# Swapping Antibody Residues Against a Bacterial ATPase

The target is an ATPase from bacteria, and the binder is an antibody Fv with a heavy chain (HC) and a light chain (LC).

Target sequence: MKIAIPTAQGKLAMHFGHCETFTLIDVADQTITTTEEVQAPPHEPGLLPRWLGEKGVSHIIAGGMGQHAQQLFGNQNINVIVGAPAETASELVTRYLAGDLTTGINLCDH

Starting binder, HC then LC: VH: QVQLVQSGAEVKKPGASVKVSCKASGYNFTNSFMHWVRQAPGQGLEWIGEFRLVINKPNYNEKFKSKATMTVDTSTNTAYMELSSLRSEDTAVYYCASFEVGKYSGAIEYWGQGTLVTVSS VL: DIQMTQSPSSLSASVGDRVTITCSASSSVDYLYWYQQKPGKAPKLLIYDASKLASGVPSRFSGSGSGTDYTFTISSLQPEDIATYYCQQKRGNSRTFGQGTKVEIK

Predicted structure:
Amino acid sequence: MKIAIPTAQGKLAMHFGHCETFTLIDVADQTITTTEEVQAPPHEPGLLPRWLGEKGVSHIIAGGMGQHAQQLFGNQNINVIVGAPAETASELVTRYLAGDLTTGINLCDH
Amino acid sequence: QVQLVQSGAEVKKPGASVKVSCKASGYNFTNSFMHWVRQAPGQGLEWIGEFRLVINKPNYNEKFKSKATMTVDTSTNTAYMELSSLRSEDTAVYYCASFEVGKYSGAIEYWGQGTLVTVSS
Amino acid sequence: DIQMTQSPSSLSASVGDRVTITCSASSSVDYLYWYQQKPGKAPKLLIYDASKLASGVPSRFSGSGSGTDYTFTISSLQPEDIATYYCQQKRGNSRTFGQGTKVEIK
């Protein structure tokens, strides 16, 4: 599995659409195997879900994400987790895999 | 409406096996954990283990590793637990139970109706 | 393995009484939950993360504690609160229920 997290300075960026960096985390046998930072392509409607889909991303963990963007990720067969706290990518993934990640309000829920 | 609907009661002889099913609906099955919990007559709750749908892997209570086998079929949103080498002390109600990741810090929110497995000689 | 000991194992109280149940762990736990099980029914989540109420749970239920010692309180016992109450700990990849506390009305 491959999980994408929009990040700034090593932590979750609260604005999904304005982040310049994604941290991509590979997981095998409940263990983080690789961590990679990649630059996002130029901002363009609908591009990020397709671009992450082409990278083999299966999951995205984000702070805020609008409902239209969530649908576009769904169309790429990418599971969406919203409302995540501003923690490191590895902390978020570790808690997600263990089932104890707690999410708050999605401020972008329109 | 979240529902976990379990298969019906079973009567087995010692040494047999049983497979209990749990069909889930009304929530995101693949973003969830499916637990199995047993309760012998007049006794407390005992955690058997969990199937972590988020990574498609089981995680067993050590006590049950050689007794229970947990599987899922994501095409039907159905979880299964098979118990092998049944003994009379395996007589219990078996619950499937679930939560979605992100809610309640891993507390188990959704519960099936229970399946009575009776093992008698 | 973390052992969870509930106290008392049973109690009988009057409607309106304050009821207190404790859960003691053999070592520090990561998360603690409280469940209610009415006779013949599946358990129901009441409290998560030691002290937070699940959605729709009446405010007469509360929890507190940290580390190894946890307390569950019903501020004013009601007839519908007749049940067995269980704590459950989570630490790492393991979960343990307490033995349960049966609550009855006098």
């Amino acid at each position: 599995m491959k999980i994408a997290i929009p990040t700034a300075q090593g932590k979750l960026a609260m604005h999904f659409g304005h982040c310049e960096t994604f941290t991509l985390i590979d997981v095998a046998d409940q263990t983080i195997t690789t961590t990679e930072e990649v630059q996002a392509p130029p901002h363009e409607p609908g591009l990020l879900p397709r671009w992450l889909g082409e990278k083999g991303v299966s999951h995205i963990i984000a702070g805020g994400m609008g409902q239209h963007a969530q649908q576009l990720f769904g169309n790429q067969n990418i599971n969406v987790i919203v409302g995540a706290p501003a923690e490191t990518a590895s902390e978020l993934v570790t808690r997600y895999l263990a089932g104890d990640l707690t999410t708050g309000i999605n401020l972008c829920d329109h | 409406q979240v529902q976990l609907v379990q298969s019906g009661a079973e009567v087995k002889k010692p040494g047999a096996s049983v497979k209990v099913s749990c069909k889930a609906s009304g929530y995101n099955f693949t973003n969830s954990f499916m637990h199995w919990v047993r309760q012998a007559p007049g006794q407390g709750l005992e955690w058997i283990g969990e199937f972590r749908l988020v990574i498609n892997k089981p995680n067993y209570n050590e006590k049950f590793k050689s007794k229970a086998t947990m599987t899922v079929d994501t095409s039907t949103n159905t979880a299964y637990m098979e118990l092998s080498s049944l003994r009379s002390e395996d007589t219990a109600v078996y619950y499937c139970a679930s939560f979605e990741v992100g809610k309640y810090s891993g507390a188990i929110e959704y519960w099936g109706q229970g399946t009575l497995v009776t093992v008698s000689s | 393995d973390i052992q969870m000991t509930q106290s008392p194992s049973s109690l009988s109280a009057s409607v309106g009484d304050r009821v207190t149940i404790t859960c003691s762990a053999s070592s520090s736990v990561d998360y603690l939950y409280w469940y209610q099980q009415k006779p013949g029914k599946a358990p129901k989540l009441l409290i998560y993360d030691a002290s937070k109420l699940a959605s729709g749970v009446p405010s007469r239920f509360s929890g507190s504690g940290s580390g190894t010692d946890y307390t569950f309180t019903i501020s004013s016992l009601q007839p519908e609160d007749i049940a067995t109450y269980y704590c459950q700990q989570k630490r790492g990849n393991s979960r343990t229920f307490g033995q349960g506390t049966k609550v009855e009305i006098k």

Everything here is computed, not measured: both the complexes and the verdicts on binding come from structure predictions. Residues are numbered sequentially along each chain as shown.

1. The first candidate carries one swap, HC G102A, in CDR-H3. In the starting design, which is the first working design, G102 pairs backbone to backbone with target L101 and T103, and its backbone makes a further H-bond to T103. For the G102A variant, the predicted binding affinity declines, so the working design stays as it is. A102 keeps the backbone pairing with L101 but loses the one with T103, while its new methyl group packs on L101. Nearby, HC V101 loses its contact with target G99. Probably even a small side chain disturbs the close backbone pairing here.

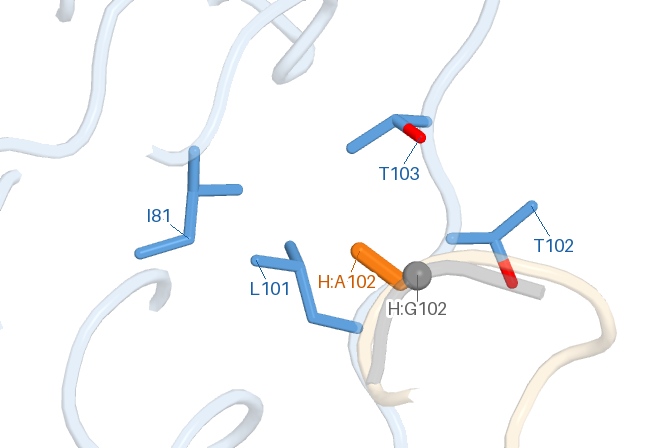
HC G102A with target residues I81, L101, T102 and T103; the old side chain is gray, the new one orange and the target blue. These views use one predicted model apiece and draw its polar contacts as dashes; the text follows the consensus of the predictions, so the two can differ.

2. The next candidate combines two HC swaps, V54I in CDR-H2 and G106L in CDR-H3. V54 packs on target Y96, while G106 only grazes G99 and D100. The V54I/G106L variant's grip on the target is predicted to be much looser than before, and neither swap is kept. The model doesn't place either new side chain reliably, so there are no contacts to explain the drop. G106L is the larger change, since glycine has no side chain at all, but this pair alone can't show which swap does the harm.

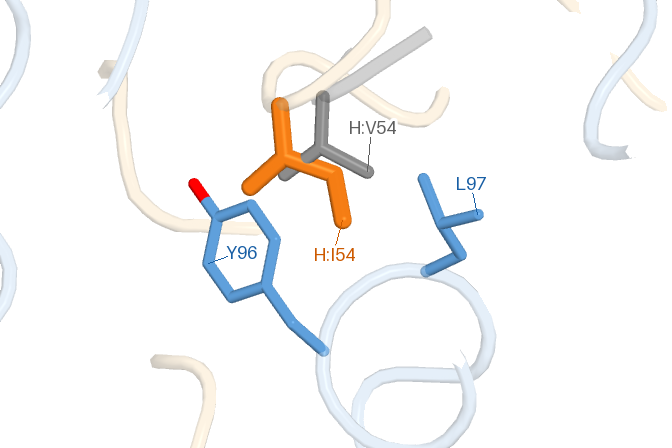
HC V54I, one of this candidate's two swaps, beside target Y96 and L97.

3. This candidate has two swaps in CDR-H2, HC R52N and HC I55L. Before the change, R52 H-bonds to target Q30, and I55 packs on the same residue. Under R52N and I55L, binding to the target is predicted to be better, and both swaps enter the working design. The shorter N52 side chain now H-bonds to the backbone of L97, and L55 packs on both Q30 and L97. HC K57 also picks up contacts with Q30. A plausible reason is that the loop now engages L97 as well as Q30, though the two swaps can't yet be separated.

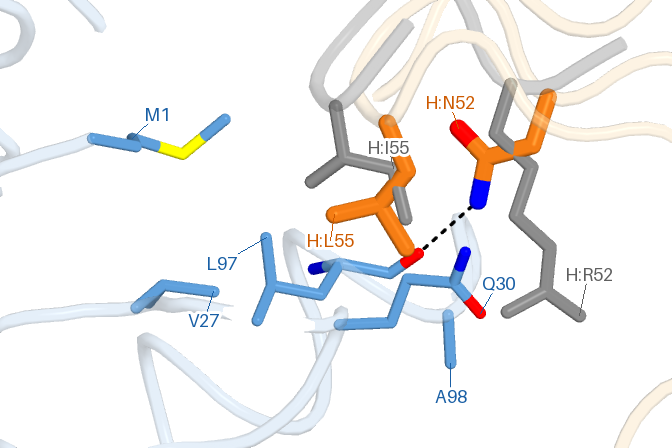
HC R52N and I55L with target residues M1, V27, Q30, L97 and A98.

4. HC L55F puts an aromatic ring at the position that has just changed. In the working design, L55 packs on target Q30 and L97. My guess, going by the prediction, is that L55F weakens binding severely, so L55 stays. The position of F55 in the model is too uncertain to read any contacts from it. Phenylalanine is as greasy as leucine, so lost hydrophobicity is an unlikely cause; the bulkier, flat ring may simply fit poorly.

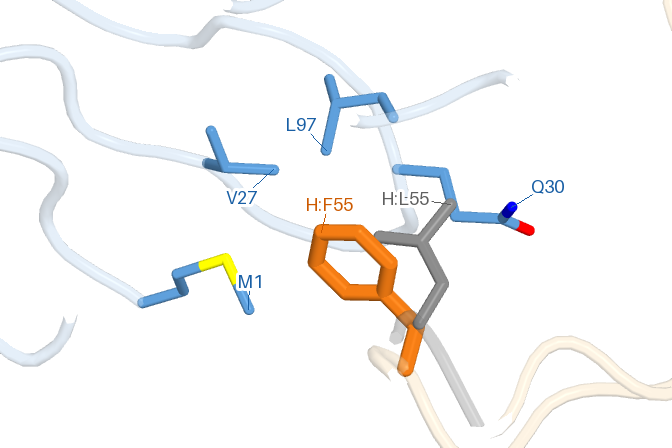
HC L55F with target residues M1, V27, Q30 and L97.

5. HC V101F enlarges a CDR-H3 side chain that packs on target Y96 and G99. If the binder undergoes V101F, its complex with the target is predicted to form far less readily, and V101 is retained. F101 does reach I81 and L101 while still touching Y96, but it gives up G99. Elsewhere, HC K57 loses its contacts with Q30, and LC Y31 loses an H-bond to D100. The larger ring may gain its own contacts at the expense of its neighbors'.

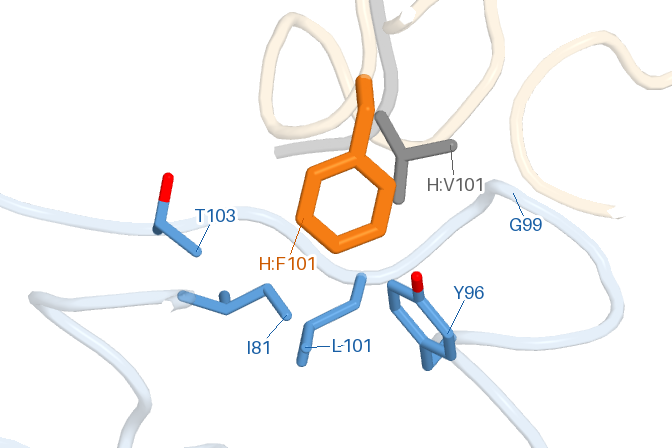
HC V101F with target residues I81, Y96, G99, L101 and T103.

6. HC G102Q returns to the CDR-H3 glycine, whose backbone pairs with target L101 and T103, this time with a long polar side chain. Think of G102Q as a serious downgrade to binding, as far as the model can tell; the glycine remains. Q102 packs on I81 and T103 and keeps one backbone H-bond to T103, but the backbone-to-backbone pairing with both L101 and T103 is gone. So is LC Y31's H-bond to D100. The likely problem is side-chain bulk where the two backbones need to meet.

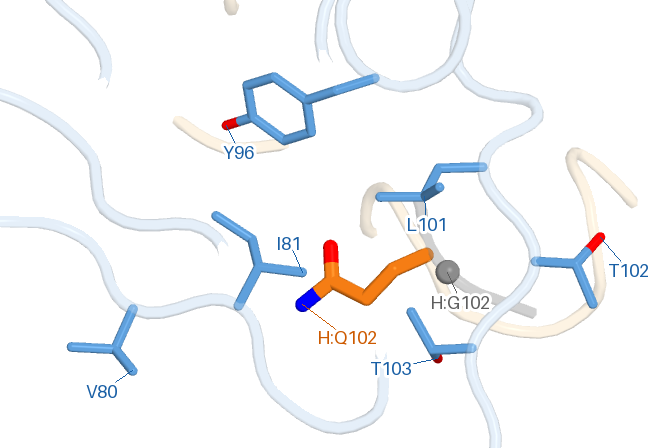
HC G102Q with target residues V80, I81, Y96, L101, T102 and T103.

7. HC G102T tries a smaller, branched side chain at the same glycine, with the same backbone pairing to target L101 and T103 at stake. For the G102T variant, the binding affinity is predicted to decline, though less steeply than with glutamine, and the working design is unchanged. T102 packs on I81 and T103 and keeps a backbone H-bond to T103, yet the pairing with L101 and T103 disappears again, as does the H-bond from LC Y31 to D100. Its contacts match those of Q102, which suggests that the lost pairing matters more than the added packing.

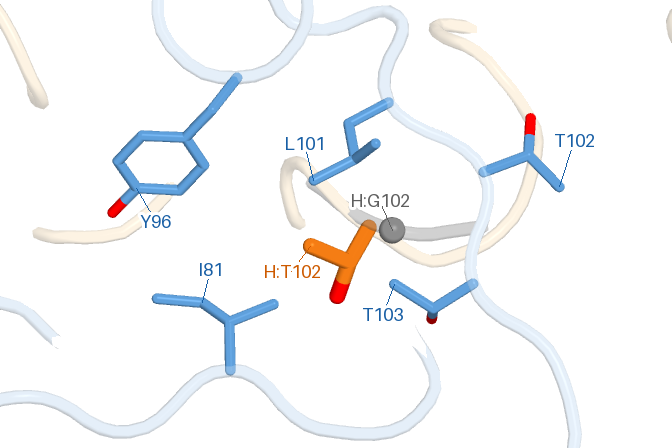
HC G102T with target residues I81, Y96, L101, T102 and T103.

8. HC L55I puts the original isoleucine back in CDR-H2 while leaving N52 in place. L55 packs on target Q30 and L97. The L55I variant's grip on the target is predicted to be about as tight as before, so L55 stays in the working design. I55 touches only Q30, and HC K57 trades its contacts with Q30 for a salt bridge with D29, which may offset the loss. The result also sheds light on the earlier R52N/I55L pair: with isoleucine back and little changed, most of that gain probably belongs to R52N.

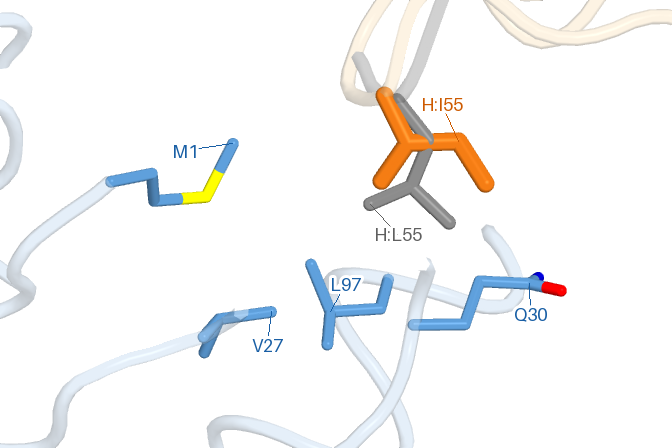
HC L55I with target residues M1, V27, Q30 and L97.

9. This candidate spans both chains, with HC V101L in CDR-H3 and LC K90R in CDR-L3. V101 packs on target Y96 and G99, and K90 forms a salt bridge with D100. Under V101L and K90R, binding to the target is predicted to be far worse, and both swaps are dropped. Neither new side chain has a dependable position in the model, so the contacts can't explain the result. Arginine keeps lysine's positive charge, so a simple loss of charge isn't the answer, and the blame can't be divided between the two swaps.

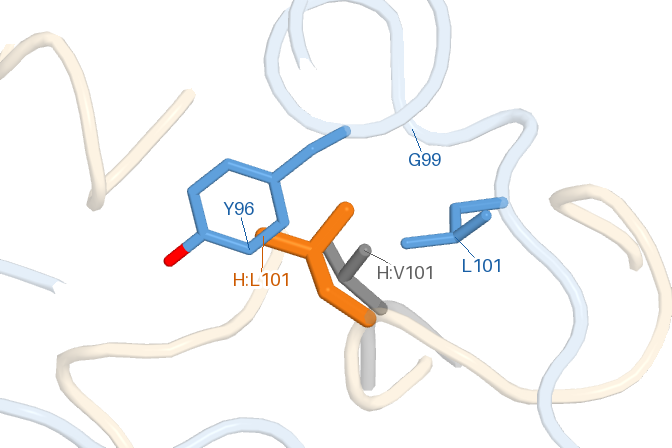
HC V101L, one of this candidate's two swaps, with target residues Y96, G99 and L101.

10. HC L55Y places a larger aromatic side chain, this time with a hydroxyl, where L55 packs on target Q30 and L97. My guess, based on the model, is that L55Y weakens binding, so leucine holds its place. On paper Y55 looks busy: it packs on M1, V27, A28, D29 and Q30, and H-bonds to the backbone of D29 and Q30. It loses L97, however, and HC K57 loses its H-bond to Q30. An aromatic ring again seems to suit this spot poorly, even when it finds plenty to touch.

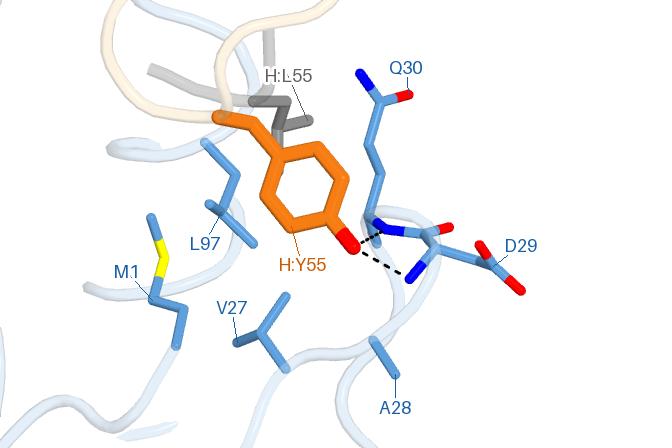
HC L55Y with target residues M1, V27, A28, D29, Q30 and L97.

11. HC V54R replaces a small hydrophobic side chain in CDR-H2 with a long, charged one. V54 packs on target Y96. If the binder undergoes V54R, its complex with the target is expected to form far less readily, and V54 is kept. No contacts can be read with confidence for R54. A likely reason is that a charged group is a poor replacement for a greasy one resting against an aromatic ring.

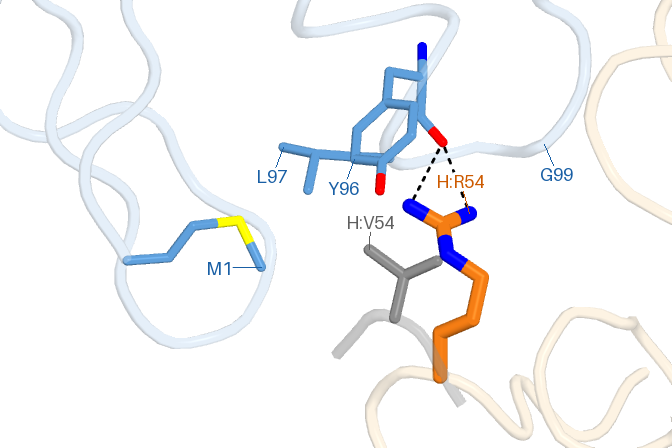
HC V54R with target residues M1, Y96, L97 and G99.

12. Two swaps in CDR-H3 come together here, HC V101T and HC Y104K. V101 packs on target Y96 and G99, while Y104 makes only slight contact with T102. Think of the pair as a steep downgrade to predicted binding; neither is carried forward. T101 still packs on Y96 and H-bonds to its backbone, but loses G99, and K104 remains at the edge of the interface. HC G102 loses its backbone pairing with L101 and T103, which probably costs more than the new H-bond returns. Which swap disturbs it remains open.

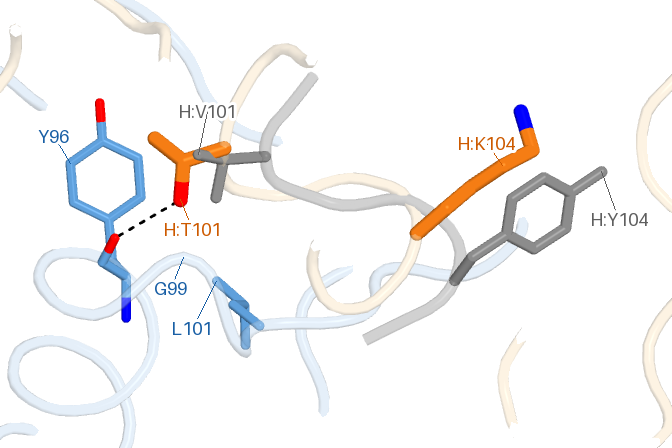
HC V101T and Y104K with target residues Y96, G99 and L101.

13. This candidate pairs HC F99E with HC S105Q, both in CDR-H3. F99 packs on target G99, and S105 H-bonds to T102 through both its side chain and its backbone. For the F99E/S105Q variant, the predicted binding affinity falls sharply, and the working design keeps both original residues. The model settles on no clear position for either new side chain. Trading a hydrophobic ring for a negative charge is the more drastic change, so F99E is a reasonable suspect, but the pair doesn't prove it.

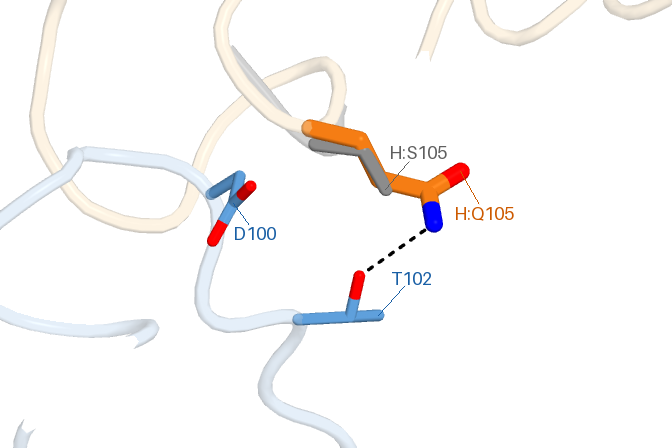
HC S105Q, one of this candidate's two swaps, with target residues D100 and T102.

14. Neighboring swaps in CDR-H2, HC V54A and HC L55I, make up this candidate. V54 packs on target Y96, and L55 packs on Q30 and L97. The V54A/L55I variant's grip on the target is predicted to be looser than before, and both swaps are set aside. A54 still touches Y96, I55 keeps only Q30, and HC S105 loses its backbone H-bond to T102. Since L55I alone changes little, suspicion falls on V54A, whose smaller side chain offers less hydrophobic surface to Y96.

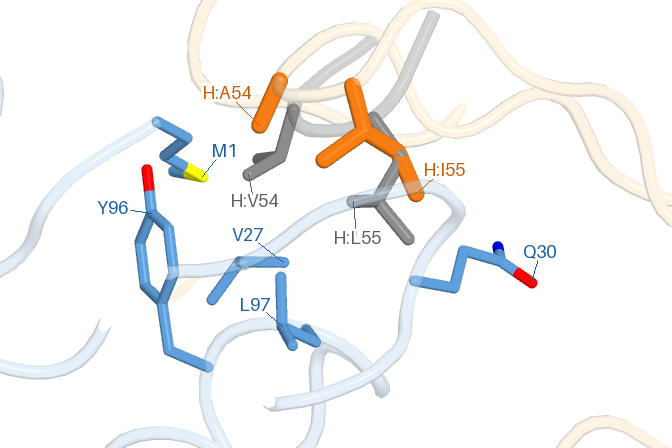
HC V54A and L55I with target residues M1, V27, Q30, Y96 and L97.

15. HC V54I appears again, now alone and with N52 and L55 beside it. V54 packs on target Y96. Under V54I, binding to the target is predicted to be better, and I54 joins the working design. The listed contact is the same as before, with I54 packing on Y96; the slightly larger side chain may simply cover the ring better. This also makes G106L the likelier culprit in the earlier V54I/G106L pair, although residues 52 and 55 were different then.

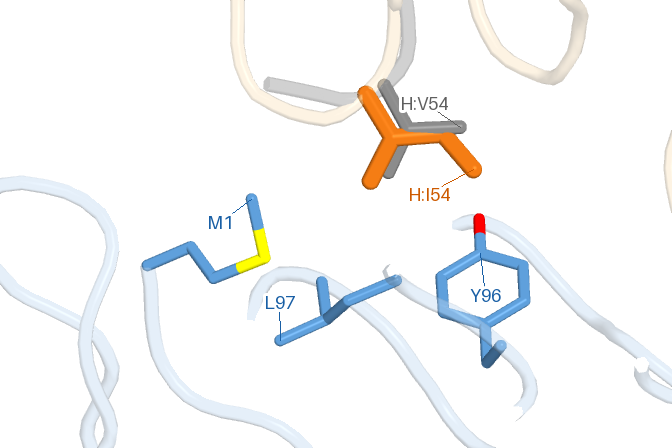
HC V54I with target residues M1, Y96 and L97.

16. This candidate makes adjacent swaps in CDR-H3, HC S105L and HC G106A. S105 H-bonds to target T102 through its side chain and backbone, while G106 barely meets G99 and D100. My guess, following the prediction, is that the pair strengthens binding, and both swaps enter the working design. L105 and A106 now pack on D100, while the H-bonds from S105 to T102 and the salt bridge from LC K90 to D100 are lost. The added packing may outweigh those polar contacts, but the share due to each swap is unknown.

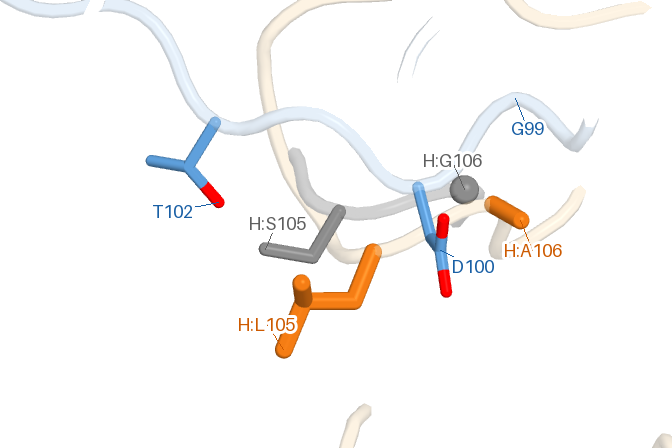
HC S105L and G106A with target residues G99, D100 and T102.

The working design now stands as the best overall. It carries HC R52N, V54I, I55L, S105L and G106A, and is predicted to bind far better than the starting design.

Final binder, HC then LC: VH: QVQLVQSGAEVKKPGASVKVSCKASGYNFTNSFMHWVRQAPGQGLEWIGEFNLILNKPNYNEKFKSKATMTVDTSTNTAYMELSSLRSEDTAVYYCASFEVGKYLAAIEYWGQGTLVTVSS VL: DIQMTQSPSSLSASVGDRVTITCSASSSVDYLYWYQQKPGKAPKLLIYDASKLASGVPSRFSGSGSGTDYTFTISSLQPEDIATYYCQQKRGNSRTFGQGTKVEIK

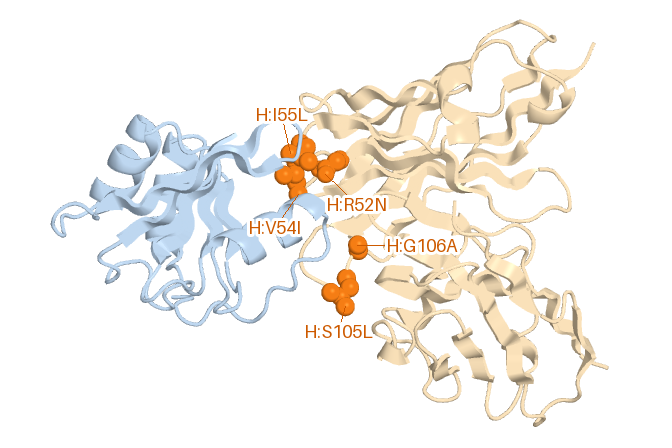
The whole final complex, with the target in pale blue, the binder in pale orange and the side chains that differ from the start as orange spheres.

What does this target want from a binder? The predictions favor a mostly hydrophobic HC surface against target Y96 and the loop that follows it. At HC 54, a medium-sized aliphatic side chain suits Y96: isoleucine does best, arginine does very badly, and alanine looks too small, though it was tried only in a pair. HC 55 accepts leucine or isoleucine about equally but not phenylalanine or tyrosine. At HC 52, asparagine, which reaches the backbone of L97, appears better than arginine.

In CDR-H3, HC G102 is best left as glycine, since alanine, threonine and glutamine all weaken the prediction and disturb its backbone pairing with L101 and T103. HC V101 also looks worth keeping: phenylalanine fails alone, while leucine and threonine fail in pairs. Leucine at HC 105 with alanine at HC 106 is favored as a pair, and leucine at HC 106 is best avoided, with some doubt. HC F99 probably should stay hydrophobic.

Around the edges, HC K57 bridges to D29 and LC Y31 H-bonds to D100 in the final model. HC N31 and F33 also make contact, with Y96 and with A98 and G99. None of these four was varied, so keeping them is the cautious choice rather than a tested one. Above all, a new contact is not a gain in itself: L55Y and V101F both make new ones, and both are predicted to bind worse.